Nanobody variants against the UPF0342 protein LGAS_1451

The target was the UPF0342 protein LGAS_1451 from Lactobacillus gasseri.

Target sequence: MVNIYDNANQMAKDLQETEQFKDLKKSLENLKNKPESLDLYQRMDKLQQQILAAQNSGQPLSDDVKKEYQKINEEVRNNDELKDMITKEQALFQMINDVQQAMTKPIGDLYDDLKAK

Starting nanobody, numbered sequentially along the chain: EVQLVESGGGLVQPGGSLRLSCAASGFTVDLFSMSWVRQAPGKGLEWIGRINFEGNPSYNPSLESLVTISRDNSKNTLYLQMNSLRAEDTATYYCARSWVLTAYRASLSGMDVWGQGTTVTVSS

The predicted pose of the binder on its target:
């Protein structure tokens, strides 16, 4: 009997040993240790959730949200801890997307014989 | 006014290469996460990749070996380099602006400003 959940748990353990994961973890520790950087991250995360909520409901972004986006982006540009975290996070999620595609490719192969030309 | 204009599409033979451009006006491309998306005839939208405000690209894994995204901040322009083109790469190619700030939440964010598209036809 095949048990893919044991493999998934092992993958989660292996993920934590990758350079991408370790780099992100270190970058998050660095920003937590600086109150101005932690505060900026929290504002950034809250704004991202507001933007997502508006887009998922089909509502346009308010002028206040757009202004806060630009203000946060300029503050992030001048914050080494946030820039480092963003770079490390993108590298990690690229790897996760690569793994996800590898895992799901056989499903796509099943459907390819059914597609119209 | 905020506008994106794609260019560089056209007819290309299989195995060929093509570079698409996306000129932005009304905003500065290096303040946003910018994406390339394509739509083949009769198909849905397919995300190609993104370049974040720091200049770091990420790609759809199925296309990663075929495409390169770059930008020129002095020209406020985004580029998509495509190599080894195949008939299945025939599509309308769009650039889009998104309000994504971090990759962790990027899969949950949308794009608000789109260009009109530029059409690439790969045919012998």
């Amino acid at each position: 009997m095949v048990n893919i959940y044991d493999n998934a748990n092992q993958m989660a353990k292996d993920l934590q040993e990758t350079e991408q994961f370790k780099d992100l973890k270190k970058s998050l520790e660095n920003l937590k240790n600086k109150p101005e950087s932690l505060d900026l991250y929290q504002r950034m995360d809250k704004l991202q959730q507001q933007i997502l909520a508006a887009q998922n409901s089909g509502q346009p972004l308010s002028d206040d949200v757009k202004k806060e986006y630009q203000k946060i982006n300029e503050e992030v540009r001048n914050n080494d801890e946030l820039k480092d975290m963003i770079t490390k996070e993108q590298a990690l999620f690229q790897m996760i997307n690569d793994v996800q595609q590898a895992m799901t490719k056989p499903i796509g192969d099943l459907y390819d014989d059914l597609k119209a030309k | 006014e905020v506008q994106l204009v794609e260019s560089g599409g056209g007819l290309v033979q299989p195995g060929g290469s093509l570079r698409l451009s996306c000129a932005a006006s009304g905003f500065t491309v290096d303040l946003f996460s910018m994406s390339w998306v394509r739509q083949a005839p009769g198909k849905g939208l397919e995300w190609i990749g993104r370049i974040n405000f720091e200049g770091n690209p990420s790609y759809n894994p199925s296309l990663e070996s075929l495409v390169t995204i770059s930008r020129d901040n002095s020209k406020n322009t985004l580029y998509l380099q495509m190599n080894s083109l195949r008939a299945e790469d025939t599509a309308t190619y769009y650039c889009a602006r998104s309000w994504v700030l971090t990759a962790y939440r990027a899969s949950l964010s949308g794009m608000d400003v789109w260009g009109q598209g530029t059409t690439v036809t790969v045919s012998s």

All structures and binding outcomes described here were predicted by computation rather than measured.

The first variant carried D30Q in the nanobody's CDR1, where Asp30 formed a salt bridge and a backbone hydrogen bond with the target's Arg77. Predicted binding was essentially unchanged. Gln30 only grazed Arg77, which suggested that the charge pair contributed little. The starting sequence remained the working design.

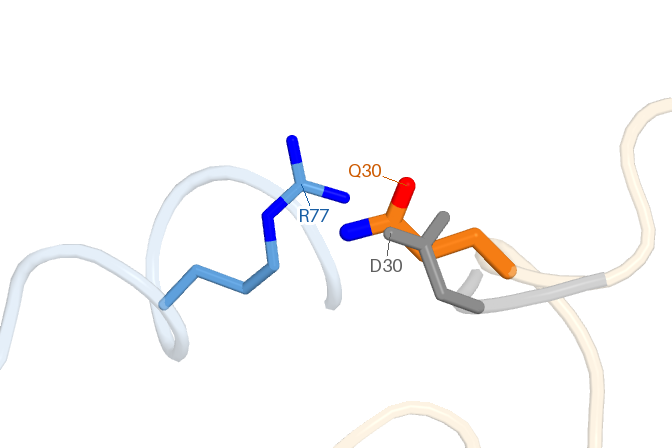
D30Q beside target Arg77, with the old side chain in gray, the new one in orange and the target in blue. In every panel, a dashed line is a polar contact in that particular model; only those that persist from model to model count as bonds in the text.

The next variant combined L101N, L108M and S109M in CDR3. Leu101 lay against the target's Met44, Leu47, Gln48 and Tyr69, Leu108 touched target Leu52, and Ser109 hydrogen-bonded to Gln48. Predicted binding was reduced, and the mutations were dropped. The complex could not be modelled reliably. Placing a polar asparagine among largely hydrophobic neighbors was a plausible cause, but its effect could not be separated from that of the methionines.

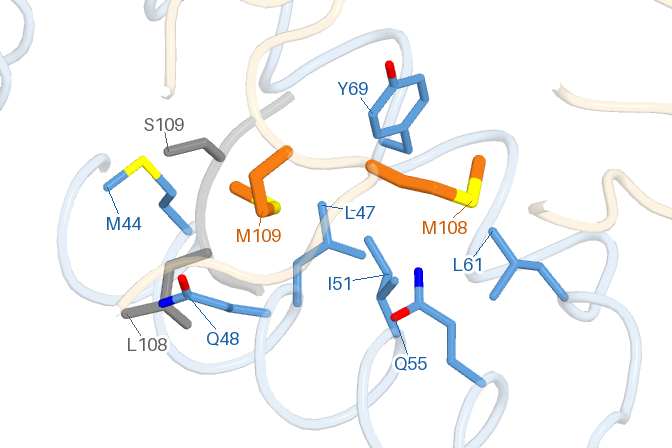
L108M and S109M, with the old binder overlaid on the new pose, near target Gln48, Ile51, Gln55 and Leu61.

In CDR2, F53T replaced a phenylalanine that rested on the target's Val76 and Ile86. This mutation reduced predicted binding and was not kept. No dependable binding position emerged, but a small, polar threonine probably could not cover those aliphatic side chains as the ring had.

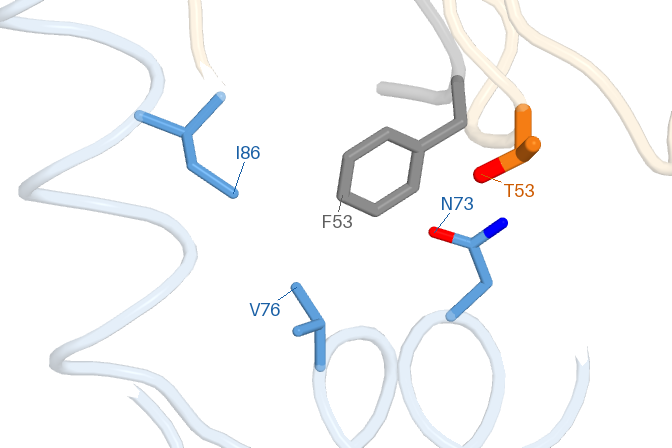
F53T with target Asn73, Val76 and Ile86.

W99L, T102S and A103G were made together in CDR3. Trp99 spanned the target's Ile51, Leu61, Lys66 and Tyr69, Thr102 touched target Met44, and Ala103 sat against target Glu89, Gln90 and Phe93. The result was reduced predicted binding, so the working design stood. The variant's placement was too uncertain to read contacts from. Each mutation removed nonpolar surface, and any of them might have contributed.

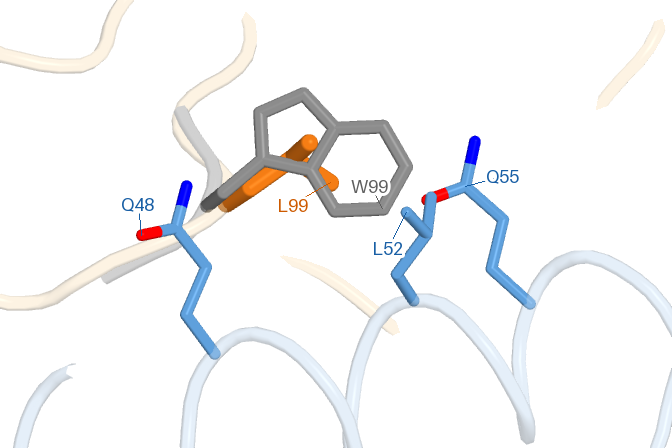
W99L, with the old binder superimposed on the new pose, near target Gln48, Leu52 and Gln55.

W99I changed only that tryptophan, which reached from the target's helical residues Ile51, Lys66 and Tyr69 to its loop residue Leu61. Predicted binding was reduced, and Trp99 was retained. The modelled complex was again unreliable. Since isoleucine is also hydrophobic, the site seemed to need something more, probably the breadth of the flat indole ring.

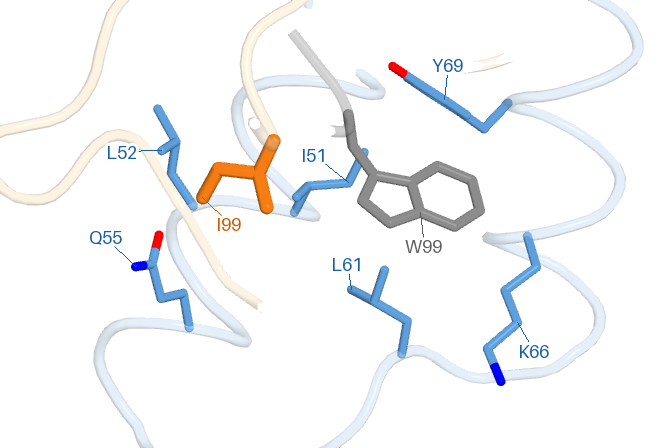
W99I among target Ile51, Leu61, Lys66 and Tyr69.

Another CDR3 variant paired L101W with Y104R. Leu101 occupied the target patch formed by Met44, Leu47, Gln48 and Tyr69, while Tyr104 leaned on target Glu89 and Phe93. Predicted binding was greatly improved, and this became the working design. Trp101 kept most of the leucine's partners and extended to target Ile72 and Asn73. Arg104 preserved the tyrosine's contacts and added salt bridges to target Asp45 and Glu89. Fuller coverage of a hydrophobic patch and a positive charge between acidic residues both offered likely explanations, though neither mutation was tested alone.

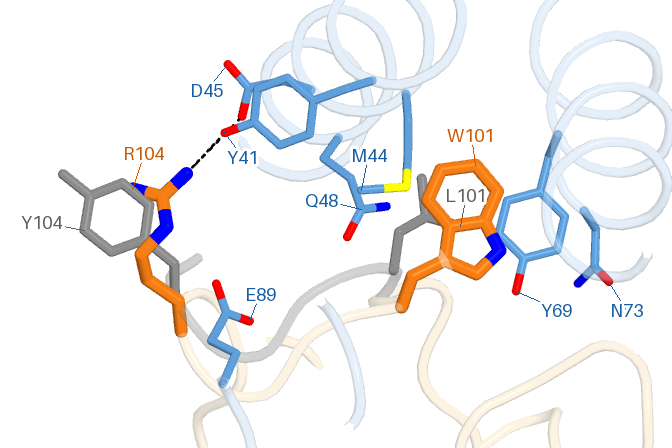
L101W and Y104R with target Met44, Asp45, Gln48, Tyr69, Asn73 and Glu89.

On that background, L31D in CDR1 was combined with P57T and S58N in CDR2. The backbone of Leu31 hydrogen-bonded to the target's Tyr69 and Asn73, and that of Pro57 to target Gln90, which Ser58 also touched. The combination improved predicted binding, and all three mutations were carried forward. Those contacts persisted, while Asp31 gained a salt bridge to target Arg77 and Asn58 a hydrogen bond to target Gln94. The added polar contacts may have outweighed the cost of bringing Asp31 near the target's similarly charged Glu74, but the gain could be assigned only to the set.

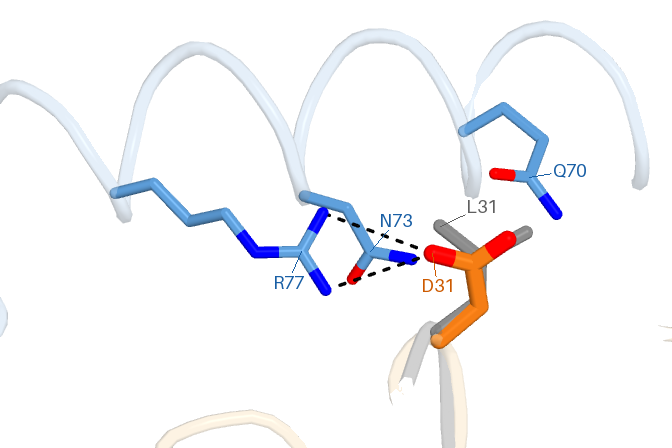
L31D near target Gln70, Asn73 and Arg77.

G110N added a side chain to a CDR3 glycine whose backbone hydrogen-bonded to the target's Gln55. Predicted binding improved slightly, and Asn110 joined the working design. It lay against target Leu52 in place of the Gln55 bond, and the backbone of the nanobody's Trp99 gained a hydrogen bond to target Gln48. A somewhat closer fit of the loop may have accounted for the difference.

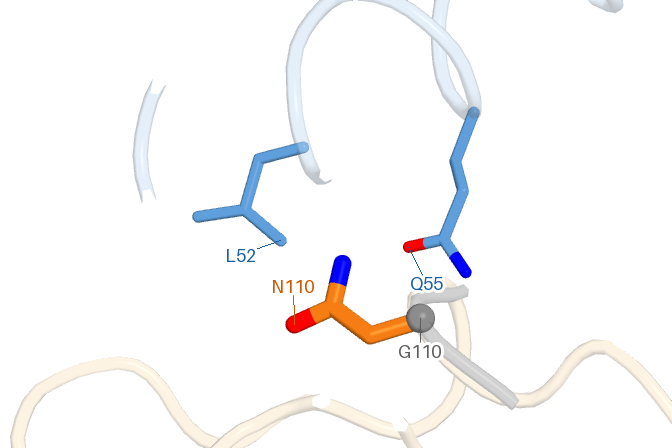
G110N with target Leu52 and Gln55.

S98A removed the hydroxyl from a CDR3 serine that only brushed the target's Tyr69. It left predicted binding about the same and was not adopted. Ala98 was just as marginal to the interface, so the hydroxyl appeared to matter little.

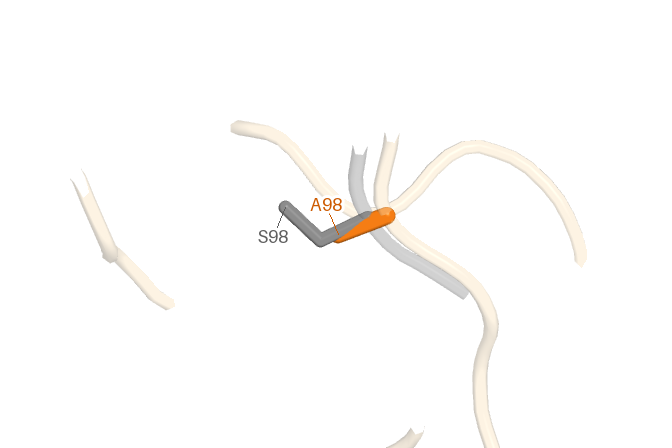
S98A, with no target residue near enough to be drawn.

W101D put aspartate in place of the tryptophan that contacted the target's Met44, Leu47, Gln48, Tyr69 and Ile72 and hydrogen-bonded to its Asn73. Predicted binding was greatly reduced, and the working design kept Trp101. Asp101 offered only a hydrogen bond to Tyr69, and the nanobody's CDR2 also lost polar contacts. A short, charged side chain probably left the hydrophobic patch uncovered while being poorly solvated itself.

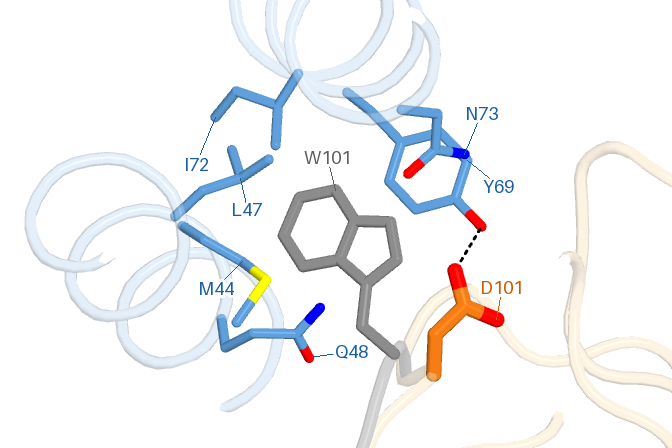
W101D among target Met44, Leu47, Gln48, Tyr69, Ile72 and Asn73.

Back in CDR2, E54L replaced a glutamate that formed a salt bridge with the target's Arg77 and lay along its Lys83. A slight improvement in predicted binding followed, and the mutation was kept. Leu54 touched both Lys83 and target Ile86, while the nanobody's Asp30 picked up a salt bridge to Arg77. The leucine may have added nonpolar contact at little cost because Arg77 had other acidic partners.

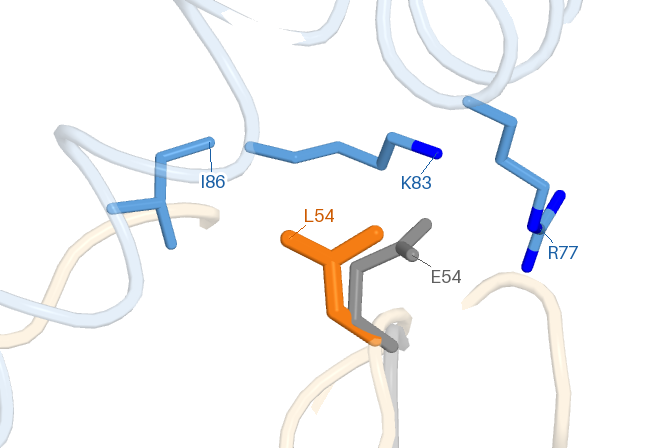
E54L with target Arg77, Lys83 and Ile86.

N56L in CDR2 was then tried with V100G and R105Q in CDR3. The nanobody's Asn56 hydrogen-bonded to target Thr87 and touched target Gln90, and Val100 met target Gln48. Arg105 formed a salt bridge with the target's Asp45 and lay across its Gln48 and Leu52. Predicted binding was about unchanged, and none of the three was retained. Leu56 stayed against Thr87 and Gln90, while the backbones of Gly100 and Gln105 hydrogen-bonded to target Tyr69 and Gln48, respectively. Either these contacts offset the losses, or the lost ones had mattered little.

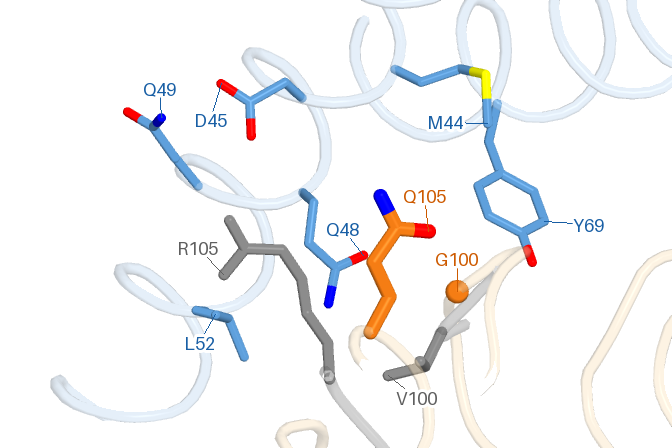
V100G and R105Q near target Asp45, Gln48, Leu52 and Tyr69.

A further variant joined T28S and S33Q in CDR1 with S98D in CDR3. Thr28 and Ser33 had no consistent partner on the target, and Ser98 just reached target Tyr69. There was no appreciable change in predicted binding, and the variant was set aside. Ser28 remained out of contact, Gln33 skimmed target Gln90, and Asp98 scarcely met Tyr69. These positions seemed too peripheral to have much influence.

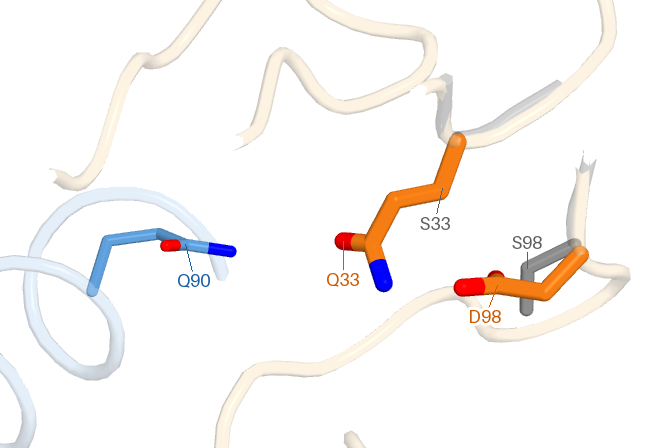
S33Q and S98D with target Gln90.

W101F exchanged one aromatic residue for another where Trp101 covered the target's Met44, Leu47, Gln48, Tyr69 and Ile72 and hydrogen-bonded to its Asn73. Predicted binding held steady, and tryptophan stayed in the working design. Phe101 covered much the same surface without the Asn73 hydrogen bond, implying that a bulky aromatic ring mattered more than that bond.

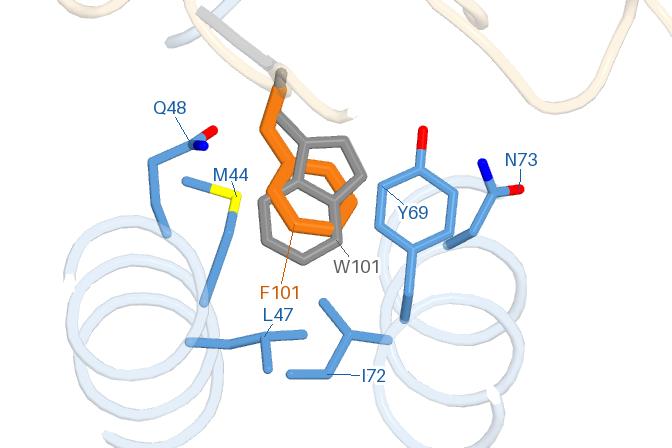
W101F among target Met44, Leu47, Gln48, Tyr69, Ile72 and Asn73.

W101F was also combined with R105L, altering both the tryptophan on that patch and the arginine that paired with the target's Asp45 and touched its Gln48 and Leu52. Together they left predicted binding essentially unchanged and were not carried forward. Phe101 again occupied the patch, and Leu105 kept the contacts with Gln48 and Leu52. The salt bridge from position 105 thus appeared dispensable, perhaps because the nanobody's Arg104 also engaged Asp45.

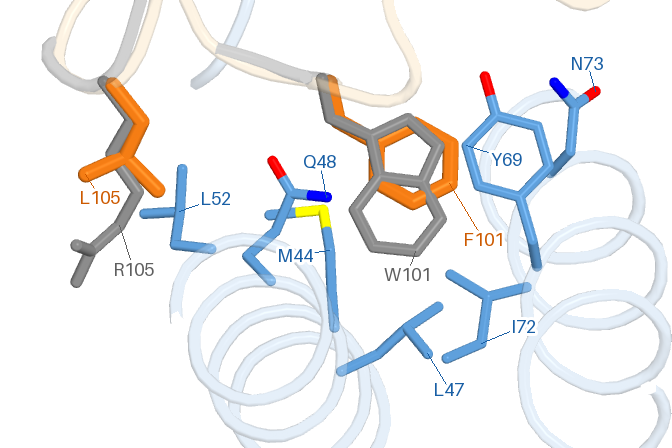
W101F and R105L with target Met44, Gln48, Leu52, Tyr69 and Ile72.

R105G and S109N were paired in CDR3, where Arg105 contacted the target's Asp45, Gln48 and Leu52 and Ser109 no longer had a stable partner. Predicted binding was about the same, and the working design was left as it was. Gly105 made only faint contact with Leu52, as did Asn109 with the target's Gln55 and Asn56. Tolerance of glycine suggested that even the nonpolar contacts of position 105 counted for little.

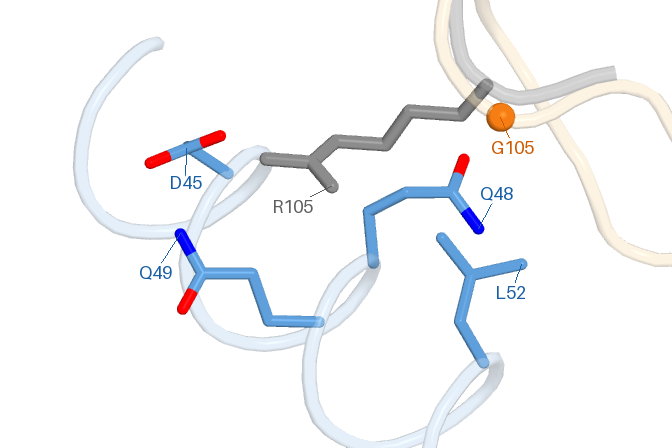
R105G near target Asp45, Gln48, Gln49 and Leu52.

The best design overall carried L31D, E54L, P57T, S58N, L101W, Y104R and G110N. Its predicted binding was greatly improved over that of the starting nanobody, and its interface was modelled with confidence.

Final sequence: EVQLVESGGGLVQPGGSLRLSCAASGFTVDDFSMSWVRQAPGKGLEWIGRINFLGNTNYNPSLESLVTISRDNSKNTLYLQMNSLRAEDTATYYCARSWVWTARRASLSNMDVWGQGTTVTVSS

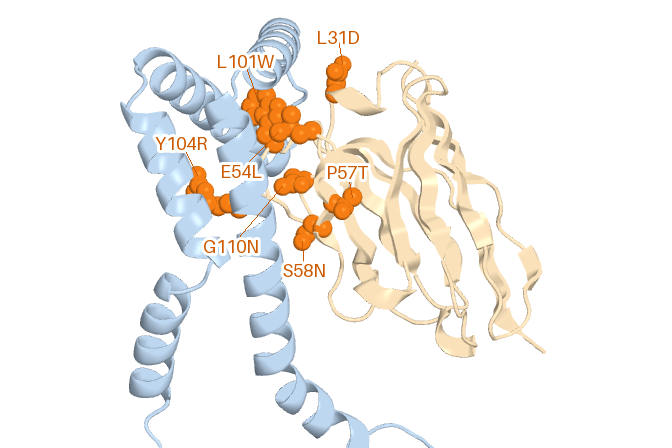
The whole final complex, with the target in pale blue, the nanobody in pale orange and the side chains that differ from the start as orange spheres.

Against this largely helical site, the predictions favored aromatic side chains at three nanobody positions. These were Trp99 against target Ile51, Leu61, Lys66 and Tyr69, tryptophan or phenylalanine at 101 against target Met44, Leu47, Tyr69 and Ile72, and Phe53 against target Val76 and Ile86. The largest predicted gain came when Trp101 arrived together with Arg104, whose charge complemented the target's Asp45 and Glu89.

Around that core, the predictions favored Asp31, Thr57 and Asn58 as a group, with polar contacts to target Arg77, Gln90 and Gln94. They slightly preferred Leu54 beside target Ile86 and Asn110 beside target Leu52. Nanobody positions 30, 98 and 105 tolerated the mutations tried, so a modelled salt bridge such as those at 30 and 105 was not by itself a sign of importance. The changes to avoid, by these predictions, were smaller nonaromatic side chains at 53 and 99 and, above all, a short acidic one at 101.